Interviewer: The target is bacterial peptide methionine sulfoxide reductase MsrB: MSQEYRRSPEAVSRLSPEQHRVTQEAGTEPAFDNAYWDNEEPGIYVDIVSGEPLFASVDKYDSGTGWPTFTRPIEPENVVEVPDSSLGIVRTEVRSAHGNSHLGHVFDDGPPETGGLRYCMNSAALRFVPRDDLEHEGYGEYRDVFERPQGRPRR

The starting design is a 92-residue minibinder: RRRKMSKKQKKFIIEALEELKEAFEEEKKEDPNPAWEKLIELIEEIIEKIENGDRKDLKKLLDRLLELVEGVDEKDYIYQAVDIYDMIIPLL

Predicted complex (target, then binder):
């Protein structure tokens, strides 16, 4: 276990109003007007609250929805999937396990070649760590995701 | 707290609505179920309100879209409608 991640009051207090609305109040940010919907830089996405790693650029794809979208989490134990019936239909909400942030929803209409999942996330819940900054920011264990032919996550 | 719908967002939202409408038009050709025509008319009304910048009752129309599309029980259409809902609601 290389690092313990948790939700701290200090981290929550530093959130912008939009980050707070999304992560703490389960809000949805505007499509096509958010930090990462079109980000194609190599790196990982961590919880804006806890810093826990959630997704990698190698799993990101263009879903046409205007939100950053991934085929799977880089660390499955860092995401929690719960039923959400707030719209009168049932969706699957995705939350961070340690930061307890609302991240977005997962759907089963994703690319069949990667297992059929579409993790549709809010940029406001995420912080992007570029590949070149991984070691400096304490995420050096994720460098090998970009050095392997398939970009496989650890574990 | 009122968000402005940018020209770019408006364009993408209308394109998503038109795509869903076209799918319903194809279903209507092969299935006599009257639900398809109701869904098409609803989407046309939503597009008209968005084009005119008319926010009145737009949430009601979106809620009804989700209700009607659930009734045709096609997962992909449900997901498309939910995505459209989420594209519009934060801008109201």

How does it sit?

Designer: Mainly on helix 4. Binder Lys75, Asp83 and Asp86 form salt bridges with target Asp108, Arg118 and Arg91, while binder Tyr79 and Met87 lie against target Phe107 and Trp67, respectively. Helices 1 and 3 and the opening loop add further contacts. All structures and binding outcomes here are predictions, with no affinity measurements behind them.

Interviewer: What do Met87Asn and Leu91Ile do in helix 4?

Designer: The modelled interaction gets much weaker. Met87 rested on target Thr65 and Trp67, and Leu91 on target Pro30; this candidate has no reliable placement. Short, polar asparagine may cover tryptophan poorly.

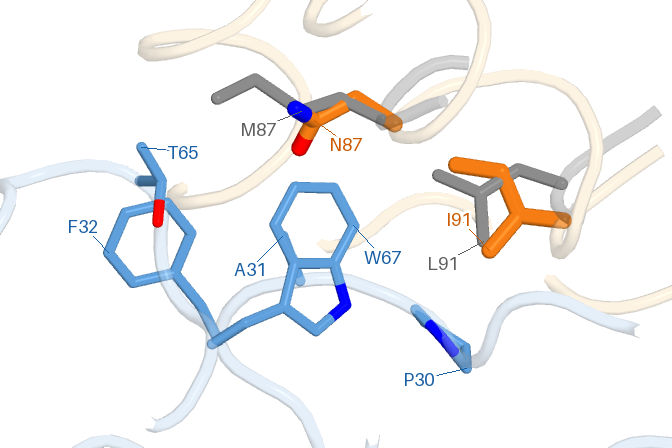
Met87Asn and Leu91Ile near target Pro30 and Trp67, with old side chains gray, new ones orange and target residues blue. The close-ups each come from a single predicted structure, whose polar contacts are dashed; the discussion ignores those that don't recur across predictions.

Interviewer: And Gln9His in helix 1 with Lys75Glu in helix 4?

Designer: Predicted affinity is lower. The binder shifts, losing Gln9's hydrogen bond to the target Ala31 backbone and Lys75's salt bridge. Glutamate may be repelled by target Asp108.

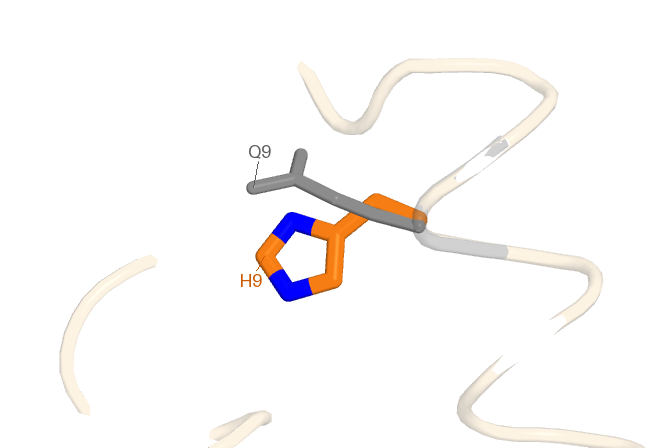
Gln9His, with the old binder overlaid on the new pose.

Interviewer: What about Met87Ile and Pro90Met in helix 4?

Designer: That candidate is far inferior by the score. Pro90 touched target Glu29, beside Met87's patch. With no trustworthy pose, I cannot separate the mutations' effects.

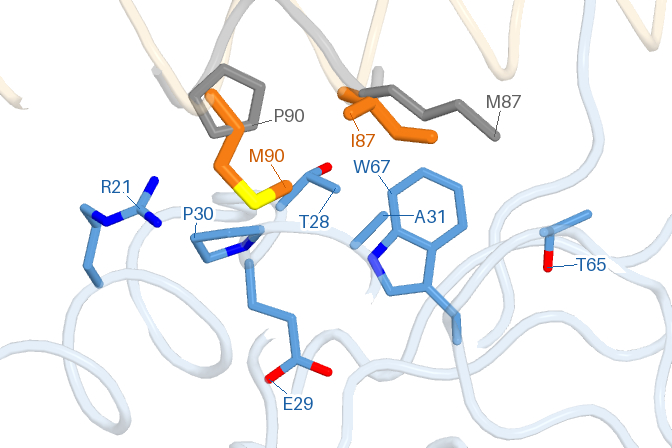
Met87Ile and Pro90Met overlaid on the earlier pose, near target Glu29 and Trp67.

Interviewer: Arg3Lys in the opening loop, with Met87Lys?

Designer: The modelled interaction weakens. Arg3 paired with target Glu18 and leaned on target Pro30. In the altered pose neither lysine holds a contact, so keeping the loop's charge does not preserve its bridge here.

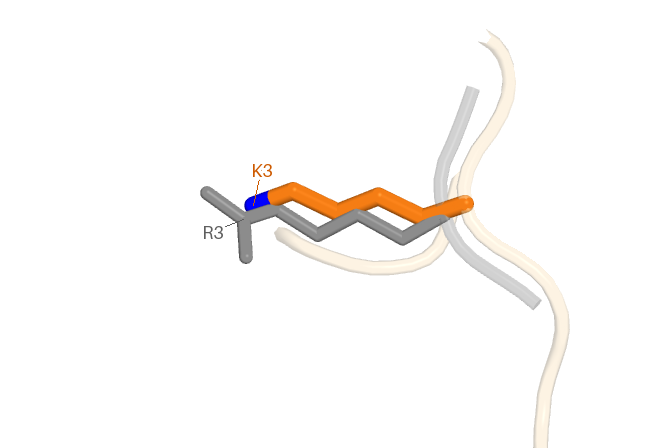
Arg3Lys, with the old binder overlaid on the new pose.

Interviewer: How do Tyr79Phe and Asp83Lys fare in helix 4?

Designer: Predicted affinity is much lower. Phe79 still meets target Phe107 and Asp109 but lacks the hydroxyl, and the hydrogen bond to target Asp108 disappears. Lys83 loses the bridge to target Arg118, which may repel it, and binder Lys75 stops packing against target Asp108.

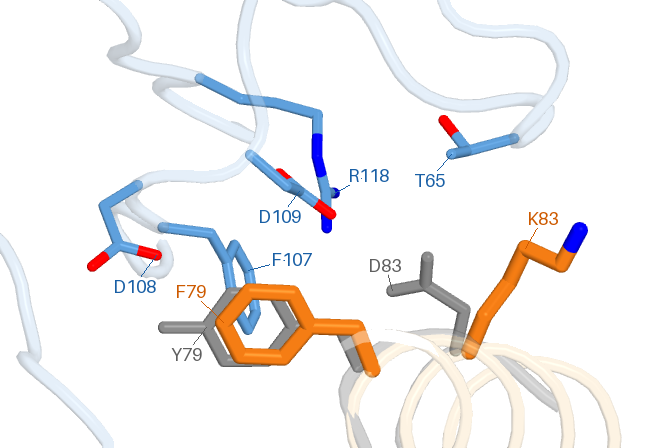
Tyr79Phe and Asp83Lys near target Phe107, Asp108 and Arg118.

Interviewer: Gln9Trp, with Ile78Gln in helix 4?

Designer: It is inferior by the score. The binder moves, losing Gln9's backbone hydrogen bond and Ile78's light touch on target Ile89. Neither replacement finds a lasting partner.

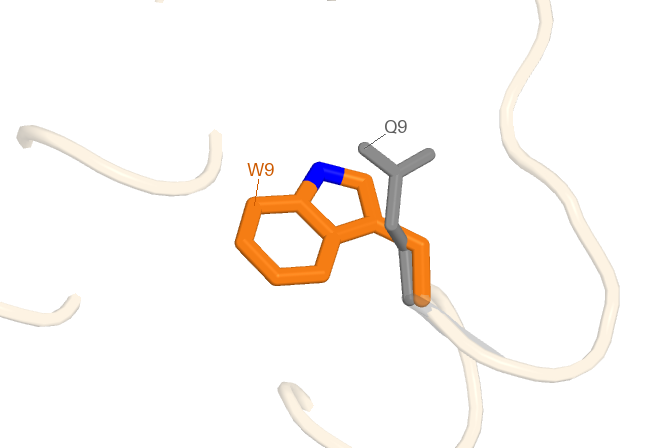
Gln9Trp, with the old binder overlaid on the new pose.

Interviewer: What about Leu66Arg in helix 3 with Asp86Asn in helix 4?

Designer: The modelled interaction gets far weaker, with no dependable pose. Leu66 lay against target Leu87, and Asp86 paired with target Arg91. Charging a hydrophobic contact and neutralizing a salt bridge could both contribute.

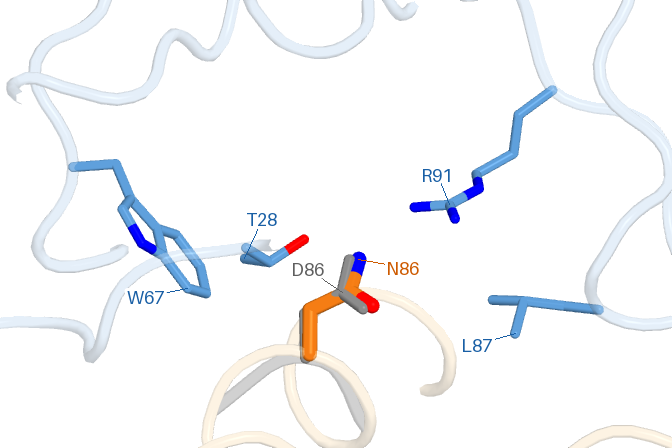
Asp86Asn overlaid on the earlier pose, near target Trp67 and Arg91.

Interviewer: And Tyr79Arg with Val82Asp, both in helix 4?

Designer: Predicted affinity is far lower, and the placement is uncertain. Tyr79 covered target Phe107, while Val82 nestled against target Ile89 and Arg91. Charged replacements probably suit that packing poorly.

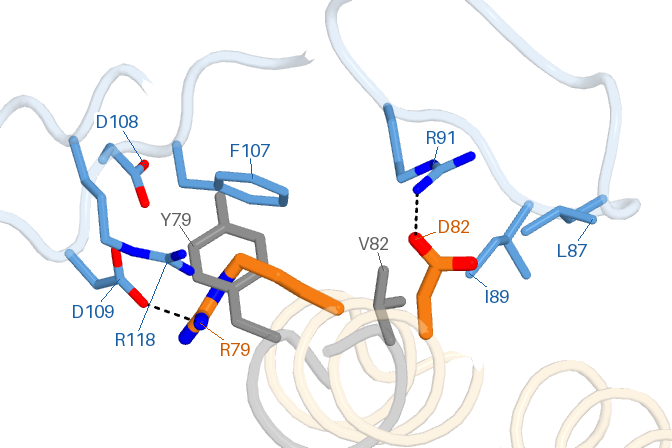
Tyr79Arg and Val82Asp near target Ile89, Arg91 and Phe107.

Interviewer: What does Pro90Ile do?

Designer: The modelled interaction gets stronger, and this becomes the working design. Ile90 rests on target Pro30 instead of Glu29, plausibly a better hydrophobic match. Binder Met87 gains target Phe32, binder Leu66 replaces Glu70 and Val82 against target Ile89, and Asp86 leaves target Thr28.

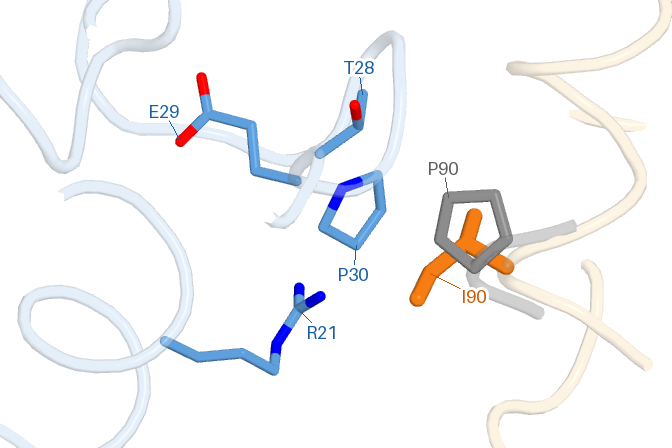
Pro90Ile near target Glu29 and Pro30.

Interviewer: And Leu66Gln in helix 3?

Designer: It is far inferior by the score. Gln66 loses leucine's contact with target Ile89, although binder Glu70 and Val82 return there. This lone mutation suggests the position needs a hydrophobic side chain.

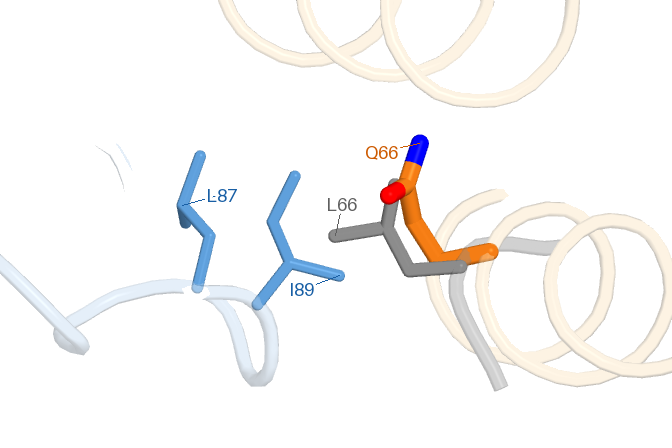
Leu66Gln near target Leu87 and Ile89.

Interviewer: Arg3Met, with Phe12Asp in helix 1?

Designer: Predicted affinity is lower. The binder repositions, losing Arg3's bridge to target Glu18 and Phe12's packing against target Phe32. Neither replacement engages, perhaps because methionine lacks the charge and aspartate the ring.

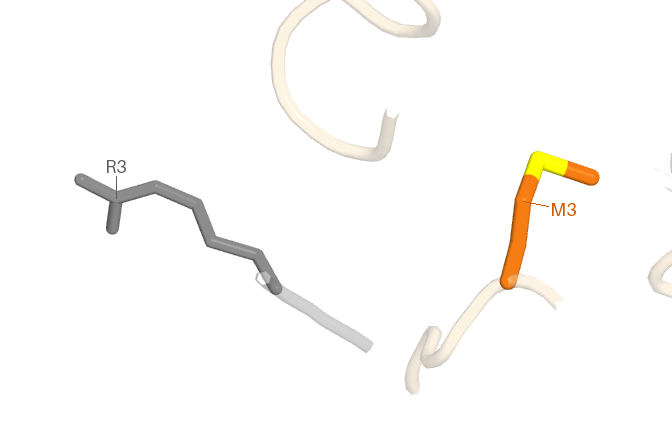
Arg3Met, with the old binder overlaid on the new pose.

Interviewer: Phe12His, with Ile43Val in helix 2?

Designer: This candidate is superior by the score, and both mutations carry forward. His12 keeps a ring against target Phe32, while binder position 43 has no persistent target contact before or after. The contacts don't explain the gain.

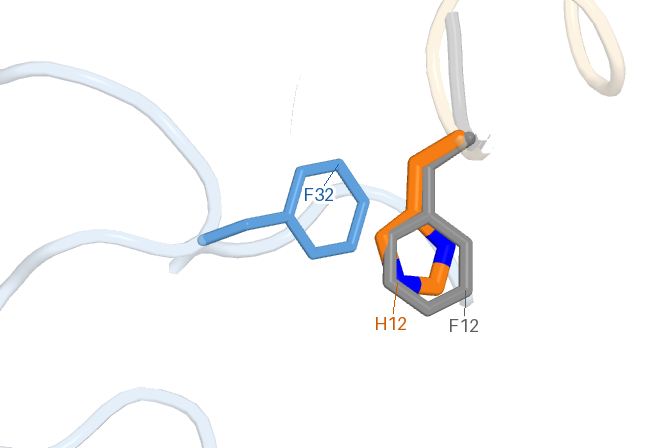
Phe12His beside target Phe32.

Interviewer: How about Leu66Asn and Asp86Tyr?

Designer: The modelled interaction becomes much weaker. In a changed pose, Asn66 still touches target Ile89, but Tyr86 trades target Trp67 and Arg91 for Gly88 and Ile89. Its new backbone hydrogen bond may be poor compensation for the salt bridge.

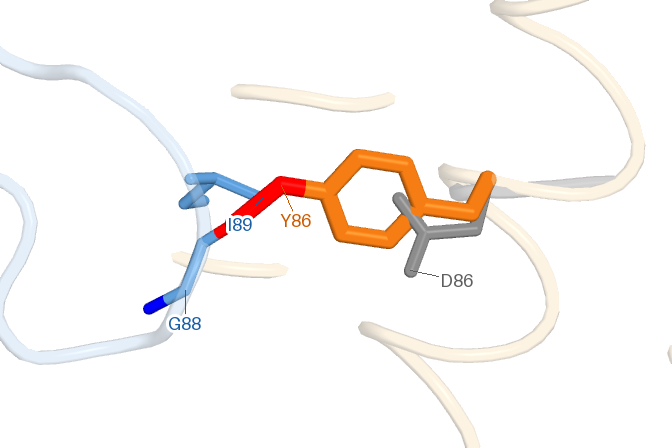
Asp86Tyr near target Gly88 and Ile89, with the old binder overlaid on the new pose.

Interviewer: Glu70Asp in helix 3, with Tyr79Glu?

Designer: Predicted affinity is much lower, and no convincing pose emerges. Glu70 only grazed target Gly88 and Ile89. Replacing Tyr79's ring with an acid near target Asp108 and Asp109 could be costly, though that effect isn't isolated.

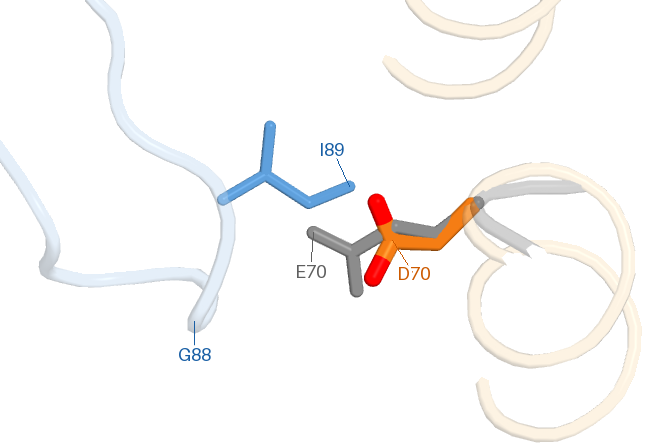
Glu70Asp overlaid on the earlier pose, near target Gly88 and Ile89.

Interviewer: What of Lys8Val in helix 1 with Met87Leu?

Designer: By the score, it is far inferior. Lys8 brushed target Phe32 and Trp37, while Met87 reached target Ala31, Phe32, Thr65 and Trp67. The pose changes and both replacements disengage. Branched leucine may lack methionine's flexible reach.

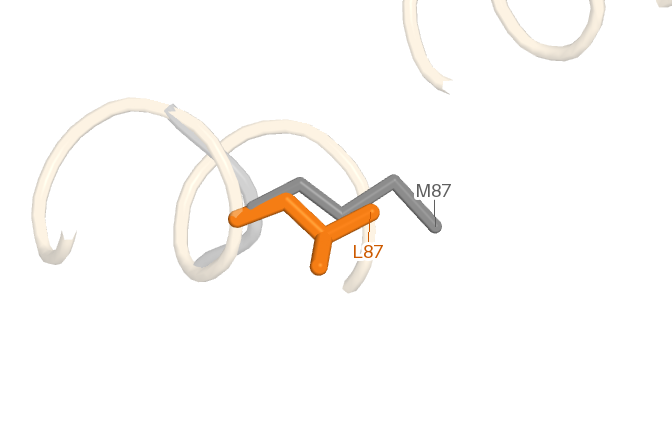
Met87Leu, with the old binder overlaid on the new pose.

Interviewer: His12Leu, with Tyr85Val in helix 4?

Designer: The modelled interaction weakens greatly. The binder's rings met target Phe32 and Leu87, respectively. In the new pose Leu12 has no stable partner and Val85 merely skims target Ile89, suggesting lost packing surface.

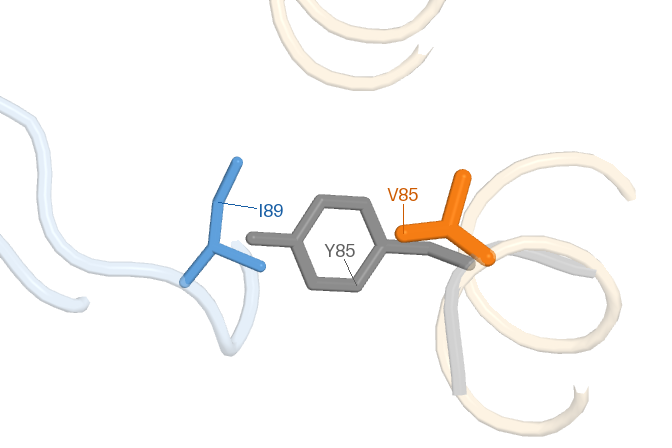
Tyr85Val near target Ile89, with the old binder overlaid on the new pose.

Interviewer: And Asp76Arg in helix 4?

Designer: Predicted affinity is essentially unchanged, so the working design keeps Asp76. It scarcely reaches target Asp109, and arginine forms no lasting contact despite its complementary charge.

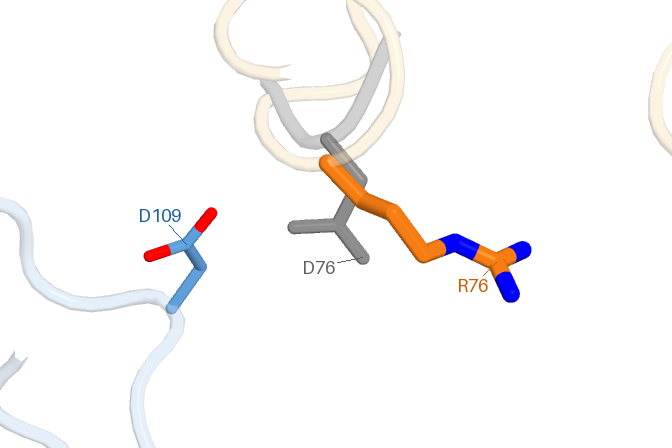
Asp76Arg near target Asp109.

Interviewer: What about Arg3Tyr with Asp86Glu?

Designer: Predicted affinity is higher, and both are kept. Arg3 bridged to target Glu18 but sat near positively charged target Arg21. Tyr3 hydrogen-bonds to both and still rests on target Pro30, possibly relieving repulsion. The longer Glu86 retains target Trp67 and Arg91. Either mutation could supply the gain.

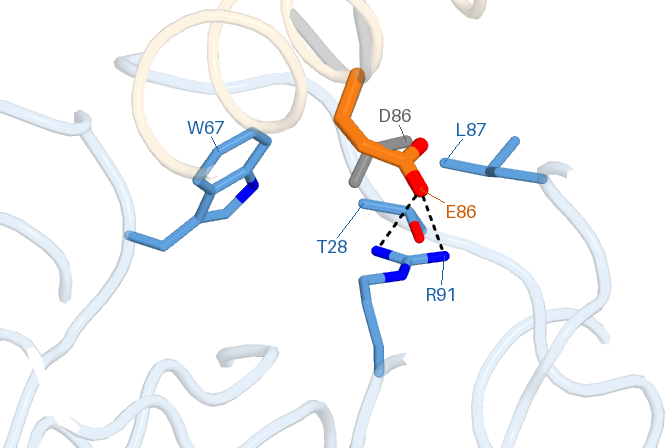
Asp86Glu near target Trp67 and Arg91.

Interviewer: Which design is best overall?

Designer: The one carrying Arg3Tyr, Phe12His, Ile43Val, Asp86Glu and Pro90Ile. It is far superior to the start by the score, with a confidently modelled interface: RRYKMSKKQKKHIIEALEELKEAFEEEKKEDPNPAWEKLIELVEEIIEKIENGDRKDLKKLLDRLLELVEGVDEKDYIYQAVDIYEMIIILL

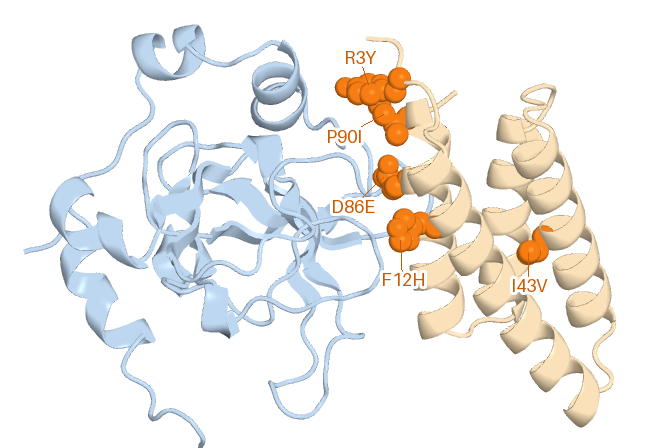
The final complex, with the target pale blue, the binder pale orange and mutated side chains as orange spheres.

Interviewer: What does this target want from a binder?

Designer: The predictions favor a helix 4 with acids at 83 and 86 facing target Arg118 and Arg91, lysine at 75 and tyrosine at 79 engaging target Asp108, and flexible methionine at 87 reaching target Phe32 and Trp67. They also favor rings at binder positions 12 and 85, and hydrogen-bonding side chains at 3 and 9. These preferences are inferred from paired mutations; the cleanest evidence supports hydrophobic Leu66 and Ile90 against target Ile89 and Pro30. The predictions argue against reversing the salt-bridge charges, removing those rings, replacing binder Met87 or making binder position 66 polar.